Mutations in a minibinder designed against a Burkholderia SnoaL-like protein

The target was a SnoaL-like domain-containing protein from Burkholderia.

Target sequence: MTPQETIDRMEIQDLLTRYCHAVDRHDWHEFERLFAANATLDYTAFGGPAGSRAEIAAYLEHVTSAMRGTQHTISTSLLIVDGDAATARTAGQAMMISAGEAGDDRVCFVGLWYRDLLVRTECGWRIQRRTQERSWMHNAPPVTAS

Starting minibinder sequence: SEEEARLRVKELIGNKDVEVEPLFKSDSTGRVYYVAYKYNDKGDKVFLFFFYFDDNGTPYVFFI

Co-folded model of the target and the binder:
């Protein structure tokens, strides 16, 4: 592994981490530092839309605003860096928090993978293409789900 | 429609106290996403789930 590849891997890991914080803090302008301007995002595995970074940010704003809070976590990223391009397959978990019957926290857990194509830009690494992959769910409502 | 969506949700969960509102419409597909919730005895809004209707009219529950 070259020194440059080491730096690239660290920057990509930081970028993937910052996505989780951006969503949980509703910091949608941060998407401009996370995704390329022409990025495509496919959130259909969990029933969301597919579209631009702006379309997905708007979708996420509406969905997360309906809840008491969210917490996204990631781990176990498999990175392949090839010059100015990289791919990542990252395990993720999302905790979706709402009010329970007694006013306590009710938590729904979602397990997923992010599959990312990343490119080096003049301003640093950016996600060019992202796809969600459904893995598991816990404490979901007892209704028909796909 | 909102009323149609509310009736479908009530059938799925068997709870007549469920409220349904449109949440978001995709500009690219025109798909409308809905939120289902109810109020508890304290008046707090209790989120239940999100859903949309597929092209066949079948409800699909989703999470982020």
């Amino acid at each position: 592994m070259t020194p440059q590849e080491t730096i690239d891997r660290m920057e990509i890991q930081d970028l993937l981490t910052r996505y989780c914080h951006a969503v949980d803090r509703h910091d949608w302008h941060e998407f401009e530092r996370l995704f390329a301007a022409n990025a495509t995002l496919d959130y259909t595995a969990f029933g969301g839309p597919a579209g631009s970074r702006a379309e997905i940010a708007a979708y996420l704003e509406h969905v997360t605003s309906a809840m008491r809070g969210t917490q996204h976590t990631i781990s176990t990223s498999l990175l392949i860096v090839d010059g100015d391009a990289a791919t990542a397959r990252t395990a993720g978990q999302a905790m979706m928090i709402s009010a329970g019957e007694a006013g306590d926290d009710r938590v729904c857990f979602v397990g997923l993978w992010y599959r990312d194509l990343l490119v080096r830009t003049e301003c640093g690494w950016r996600i060019q293409r992202r796809t969600q992959e459904r893995s598991w769910m816990h404490n979901a409502p007892p209704v028909t789900a796909s | 429609s909102e009323e149609e969506a509310r009736l479908r949700v009530k059938e799925l969960i068997g709870n007549k106290d469920v409220e349904v509102e449109p949440l978001f419409k995709s500009d690219s597909t025109g798909r409308v996403y809905y939120v289902a919730y109810k109020y508890n005895d304290k008046g707090d809004k209790v989120f239940l789930f999100f859903f949309y209707f597929d092209d066949n009219g079948t409800p699909y529950v989703f999470f982020i």

All structures were computed rather than measured, and each change in binding reflects how a predictive model scored that variant's interface.

1. I13L, in the binder's helix, left the score essentially unchanged. Neither the starting design nor this variant could be placed reliably on the target, so the exchange of one aliphatic side chain for another revealed little. The starting design remained the current lead.

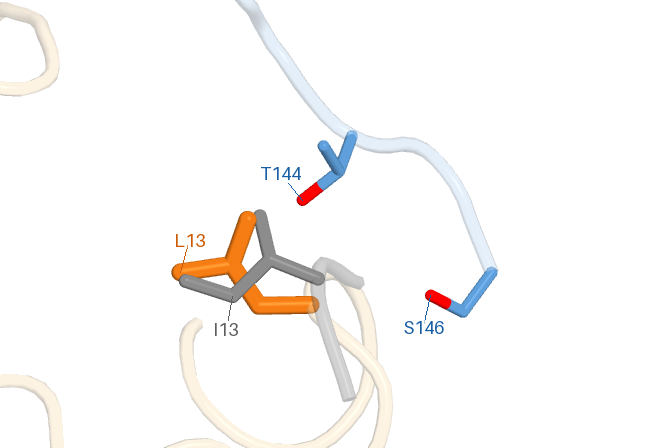
I13L near target T144 and S146, with the old binder laid onto the new pose, the old side chain gray, the new one orange and target residues blue. The close-ups each come from a single predicted structure, whose polar contacts are dashed; a bond that most other predictions lack is treated as absent in the text.

2. V61H+F62Q was predicted to impair binding and was set aside. It put polar side chains in place of hydrophobic ones in the binder's fourth strand and the following loop. With the placement uncertain both before and after, no contact could explain the decline.

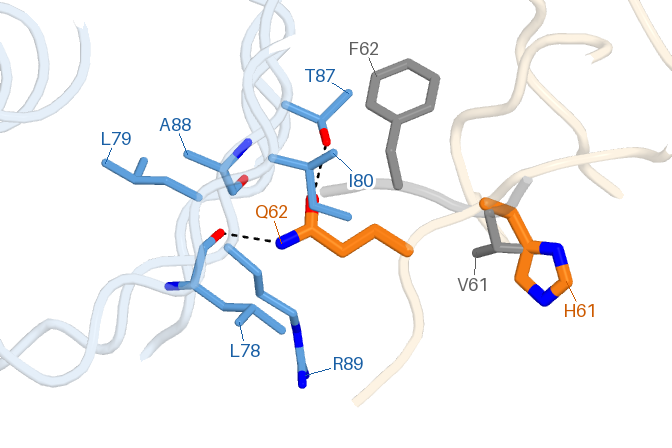
V61H+F62Q near target L78, L79, I80 and T87 to R89, with the old binder laid onto the new pose.

3. I13E scored about the same as the current lead and was not kept. A negative charge at this helix position, like leucine before it, left the binder without a dependable binding mode.

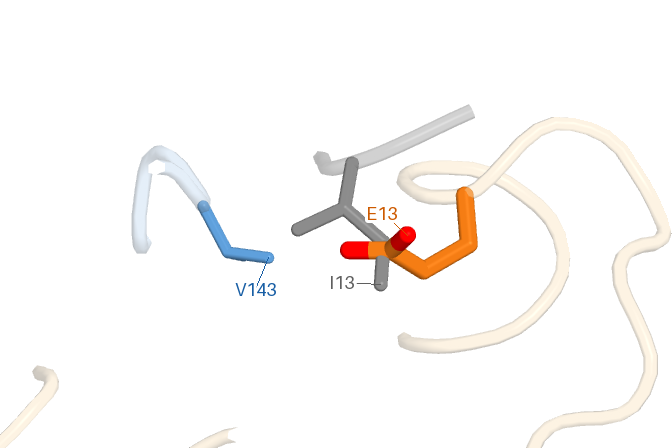
I13E and target V143.

4. D44R, in the third strand, was superior by the score and became the current lead. The complex now had a credible arrangement, in which binder R44 hydrogen-bonded to the backbone of target E101 and lay against target A102 and G103. Exchanging a short acidic side chain for a long basic one probably suited this glutamate-bearing loop.

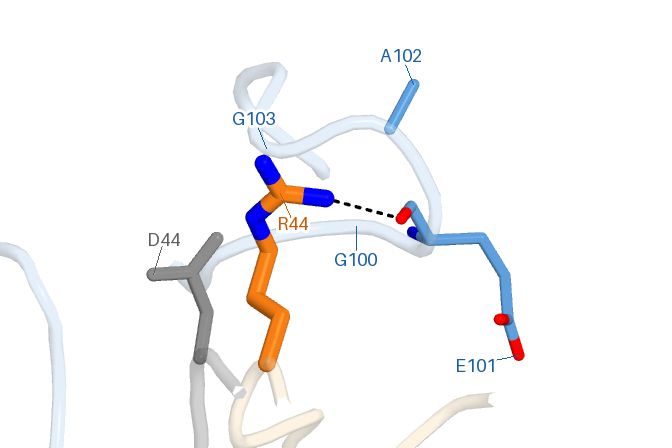
D44R beside target G100, E101, A102 and G103.

5. K38Y+F50A was predicted to impair binding severely. In the current lead, binder K38 on the second strand formed a salt bridge with target E101, and binder F50 on the third rested on target V63, A66, M67 and M96. The variant removed both the charge and the hydrophobic ring, and could no longer be placed reliably. Either loss might have been responsible, and both mutations were dropped.

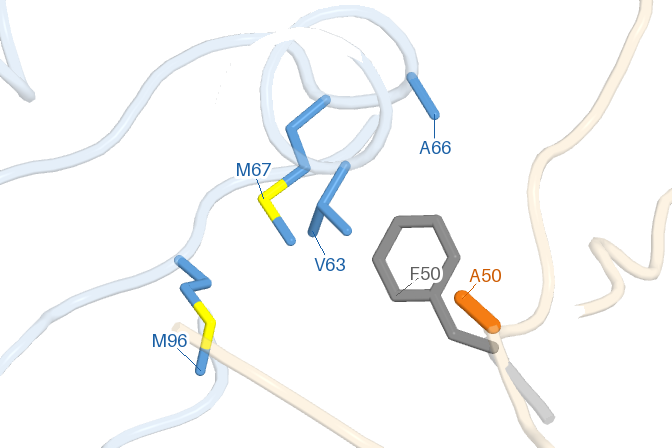
F50A with target V63, A66, M67 and M96.

6. F63M+I64R, at the binder's C-terminus, proved inferior by the score and was discarded. Binder F63 had contacted target F46, M96, C108, V110, M137, A140 and P141, with backbone hydrogen bonds to target F46 and Y59. Methionine retained only C108, M137 and P141. Binder R64 kept isoleucine's contact with target M96 and gained hydrogen bonds to target Y59 and H72, but left target L60 and V63. The new polar contacts apparently did not repay the lost hydrophobic packing.

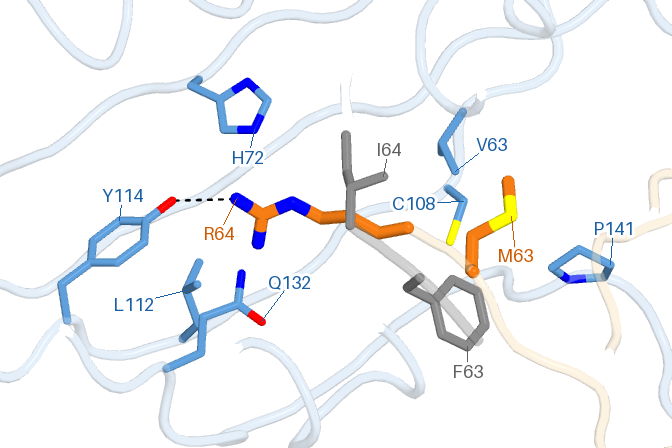
F63M+I64R among target V63, H72, C108, L112, Y114, Q132 and P141.

7. I13L+F24Y was predicted to improve binding, and both mutations entered the current lead. Binder F24, on the first strand, had lain along target helix residues E55, A58, Y59 and H62. Tyrosine kept the last three and hydrogen-bonded to the backbone of E55, although binder S26 lost its own bond to that residue. Binder L13 only grazed the target's tail, much as isoleucine had. The added hydroxyl was thus the likelier source of the gain, but F24Y was not tested alone.

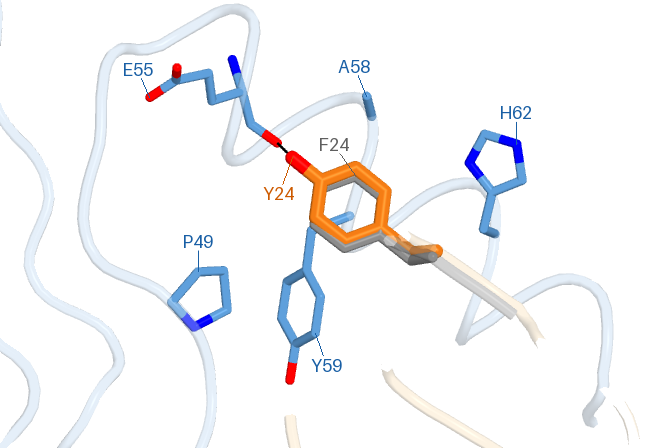
F24Y against target P49, E55, A58, Y59 and H62.

8. F63I was far inferior by the score and was rejected. Isoleucine still reached target M96, C108, M137 and P141, but lost target F46, V110 and A140 and both backbone hydrogen bonds. This single mutation showed that being hydrophobic was not enough here. The broad, flat ring probably filled the pocket and positioned the main chain in a way that a shorter, branched side chain could not.

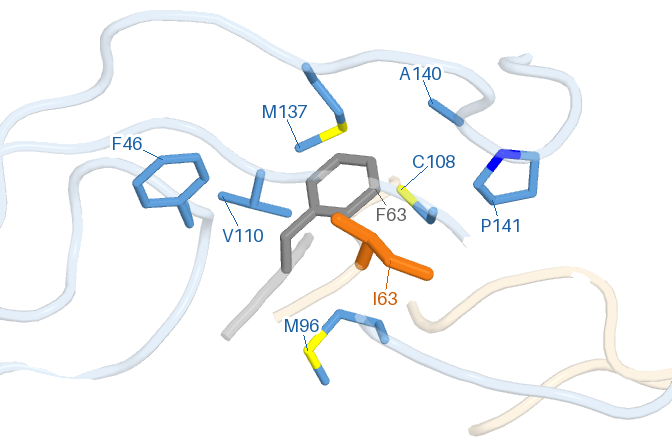
F63I among target F46, M96, C108, V110, M137, A140 and P141.

9. L48E+V61A made no clear difference to predicted binding, so the current lead stood. Binder L48, on the third strand, had only brushed target P141, and glutamate brought a like charge close to target E101. Binder A61 still touched target V143, as valine had, and binder S26 regained its bond to target E55. Both mutated positions seemed tolerant, although opposing effects could have cancelled.

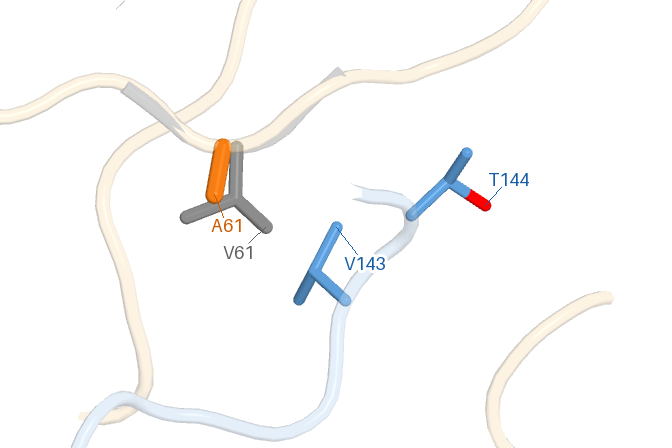
V61A beside target V143 and T144.

10. With R44F+F50S, predicted binding was sharply impaired, and neither mutation was retained. Phenylalanine could not reproduce the side-chain hydrogen bond from binder R44 to the target E101 backbone, and serine was presumably too small and polar to cover the patch beneath binder F50. No reliable placement survived, and the two effects could not be separated.

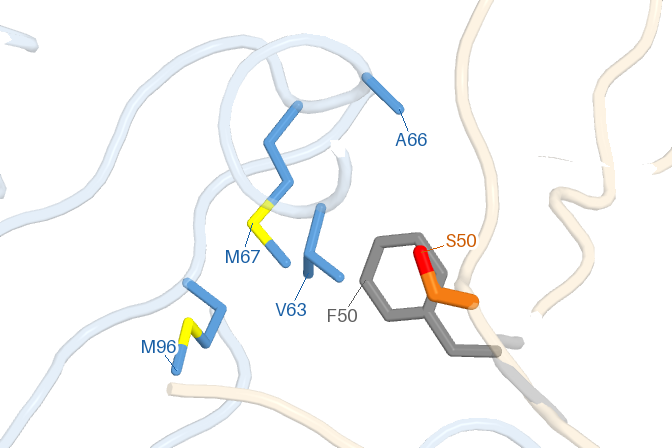
F50S with target V63, A66, M67 and M96.

11. V61L, in the fourth strand, was superior by the score and was carried forward. Both side chains contacted only target V143, so the contacts did not account for the gain. Leucine may have fitted that valine more closely, but size alone was a poor explanation, since alanine had brought no evident penalty alongside L48E.

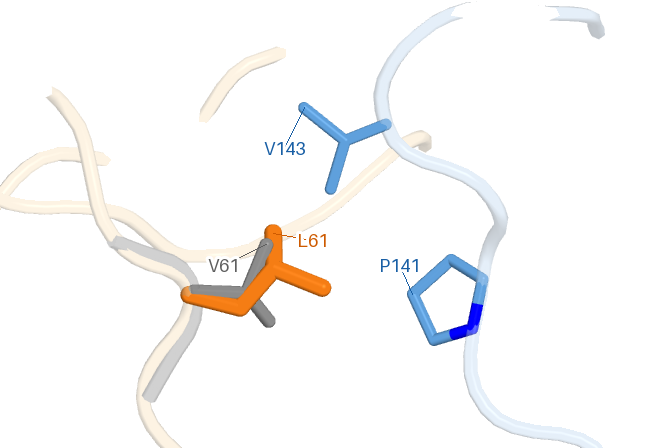
V61L beside target P141 and V143.

12. Y33S+F50Y scored far below the current lead and was abandoned. Binder Y33, on the second strand, had covered target G48, P49 and Y59, a surface that serine could hardly span. Tyrosine kept a ring at binder position 50 but brought a hydroxyl to a nonpolar patch. The placement again became uncertain, as in every variant that replaced F50, though each also carried a second mutation.

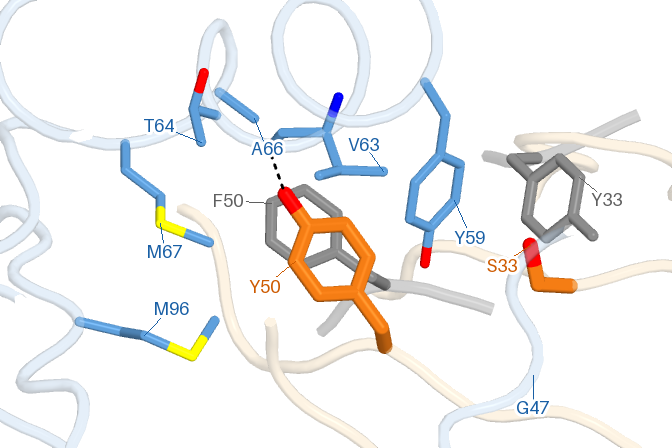
Y33S+F50Y with target G47, Y59, V63, T64, A66, M67 and M96.

13. L23F+F62N was predicted to impair binding and was not adopted. On the binder's first strand, F23 kept leucine's contact with target V63 but traded target A66 for H62. In the binder's terminal loop, F62 had packed against target G47, Y59 and V63; asparagine kept G47 and hydrogen-bonded to Y59 but lost V63. Reduced hydrophobic coverage was a plausible cause, although contacts also shifted elsewhere.

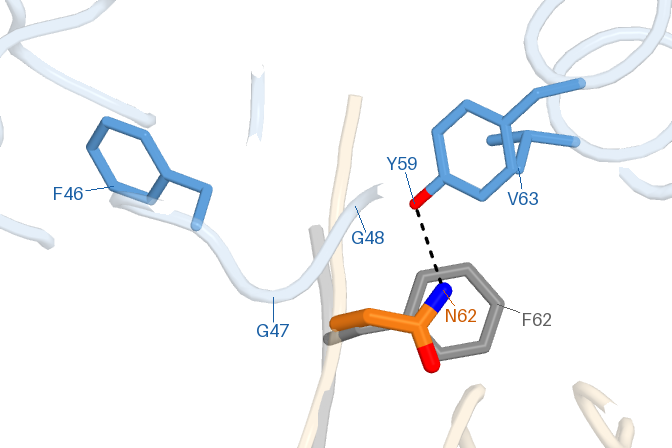
F62N with target F46, G47, G48, Y59 and V63.

14. I64T was inferior by the score, leaving the current lead in place. Threonine preserved the backbone hydrogen bond to target Q132 and contact with target L60 and V63, but no longer reached target Y59 or M96. Binder F63 also lost target V110. The smaller, more polar side chain probably underfilled this largely hydrophobic site.

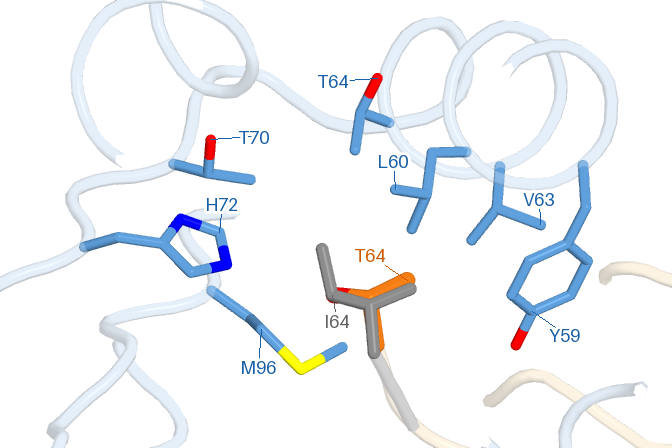
I64T among target Y59, L60, V63, T64, T70, H72 and M96.

15. K38R was neutral by the score and was not carried forward. Arginine maintained the salt bridge with target E101, suggesting that either basic residue served. Binder R44 recovered its intermittent hydrogen bond to the E101 backbone, without evident benefit.

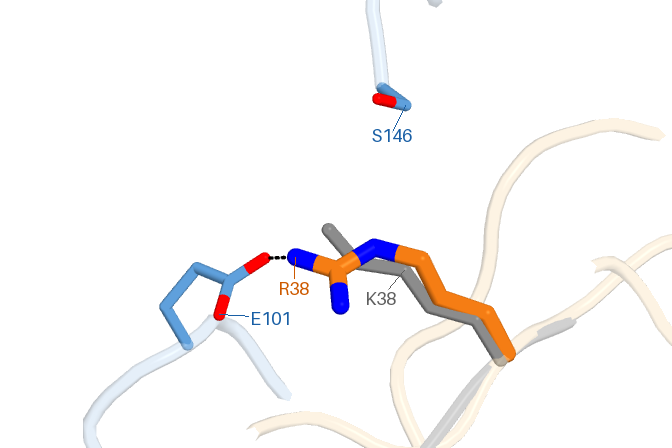
K38R with target E101 and S146.

16. S26D+P59L was predicted to improve binding and became the current lead. Neither original binder residue had a persistent target contact. Binder D26, on the first strand, now rested against target P49, binder L59 grazed target V143, and binder Y33 gained a hydrogen bond to the target G47 backbone. Replacing proline may also have regularized the fourth strand, but these modest changes did not single out either mutation.

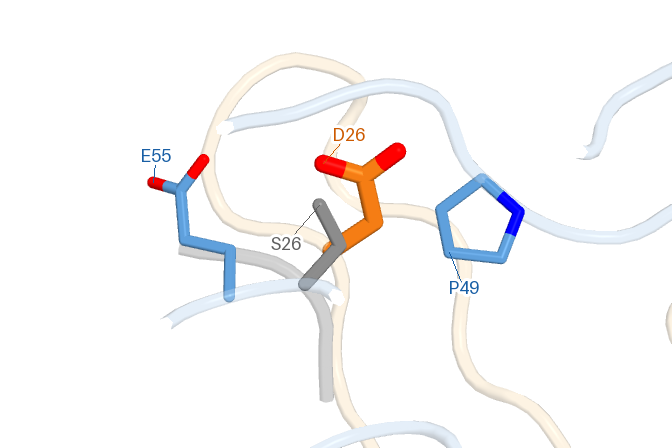
S26D near target P49 and E55.

The best design carried I13L+F24Y+S26D+D44R+P59L+V61L. It was far superior to the starting design by the score, and its interface was predicted with confidence.

Final minibinder sequence: SEEEARLRVKELLGNKDVEVEPLYKDDSTGRVYYVAYKYNDKGRKVFLFFFYFDDNGTLYLFFI

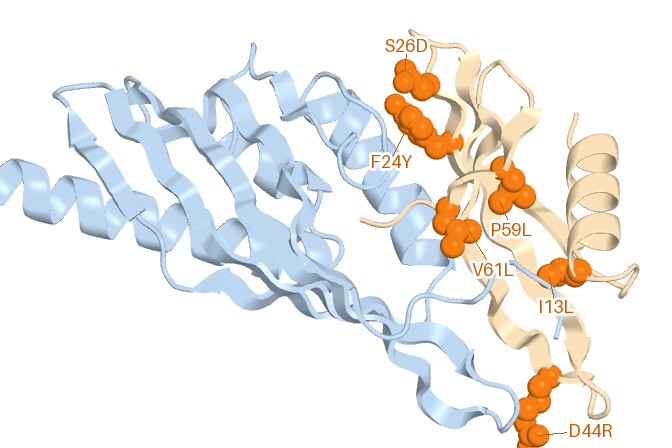
The whole final complex, with the target pale blue, the binder pale orange and side chains that differ from the start as orange spheres.

The predictions favored a hydrophobic center to the interface. Its best-supported elements were phenylalanine at binder position 63, in the pocket lined by target F46, M96, C108, V110 and M137, and isoleucine at binder position 64, against target Y59, L60, V63 and M96. Paired mutations also pointed, less directly, to keeping binder F50, F62, Y33 and L23 on the target helix spanning Y59 to A66 and the surfaces beside it.

Around this center, the predictions favored arginine at binder position 44 and a basic residue at 38, both facing the target E101 loop, and leucine at 61 against target V143. Binder Y24, bonded to the target E55 backbone, and binder D26 and L59 were favored only as parts of pairs. The changes to avoid were smaller or more polar side chains at the central positions, even those offering new hydrogen bonds, and aliphatic replacements for the ring of binder F63.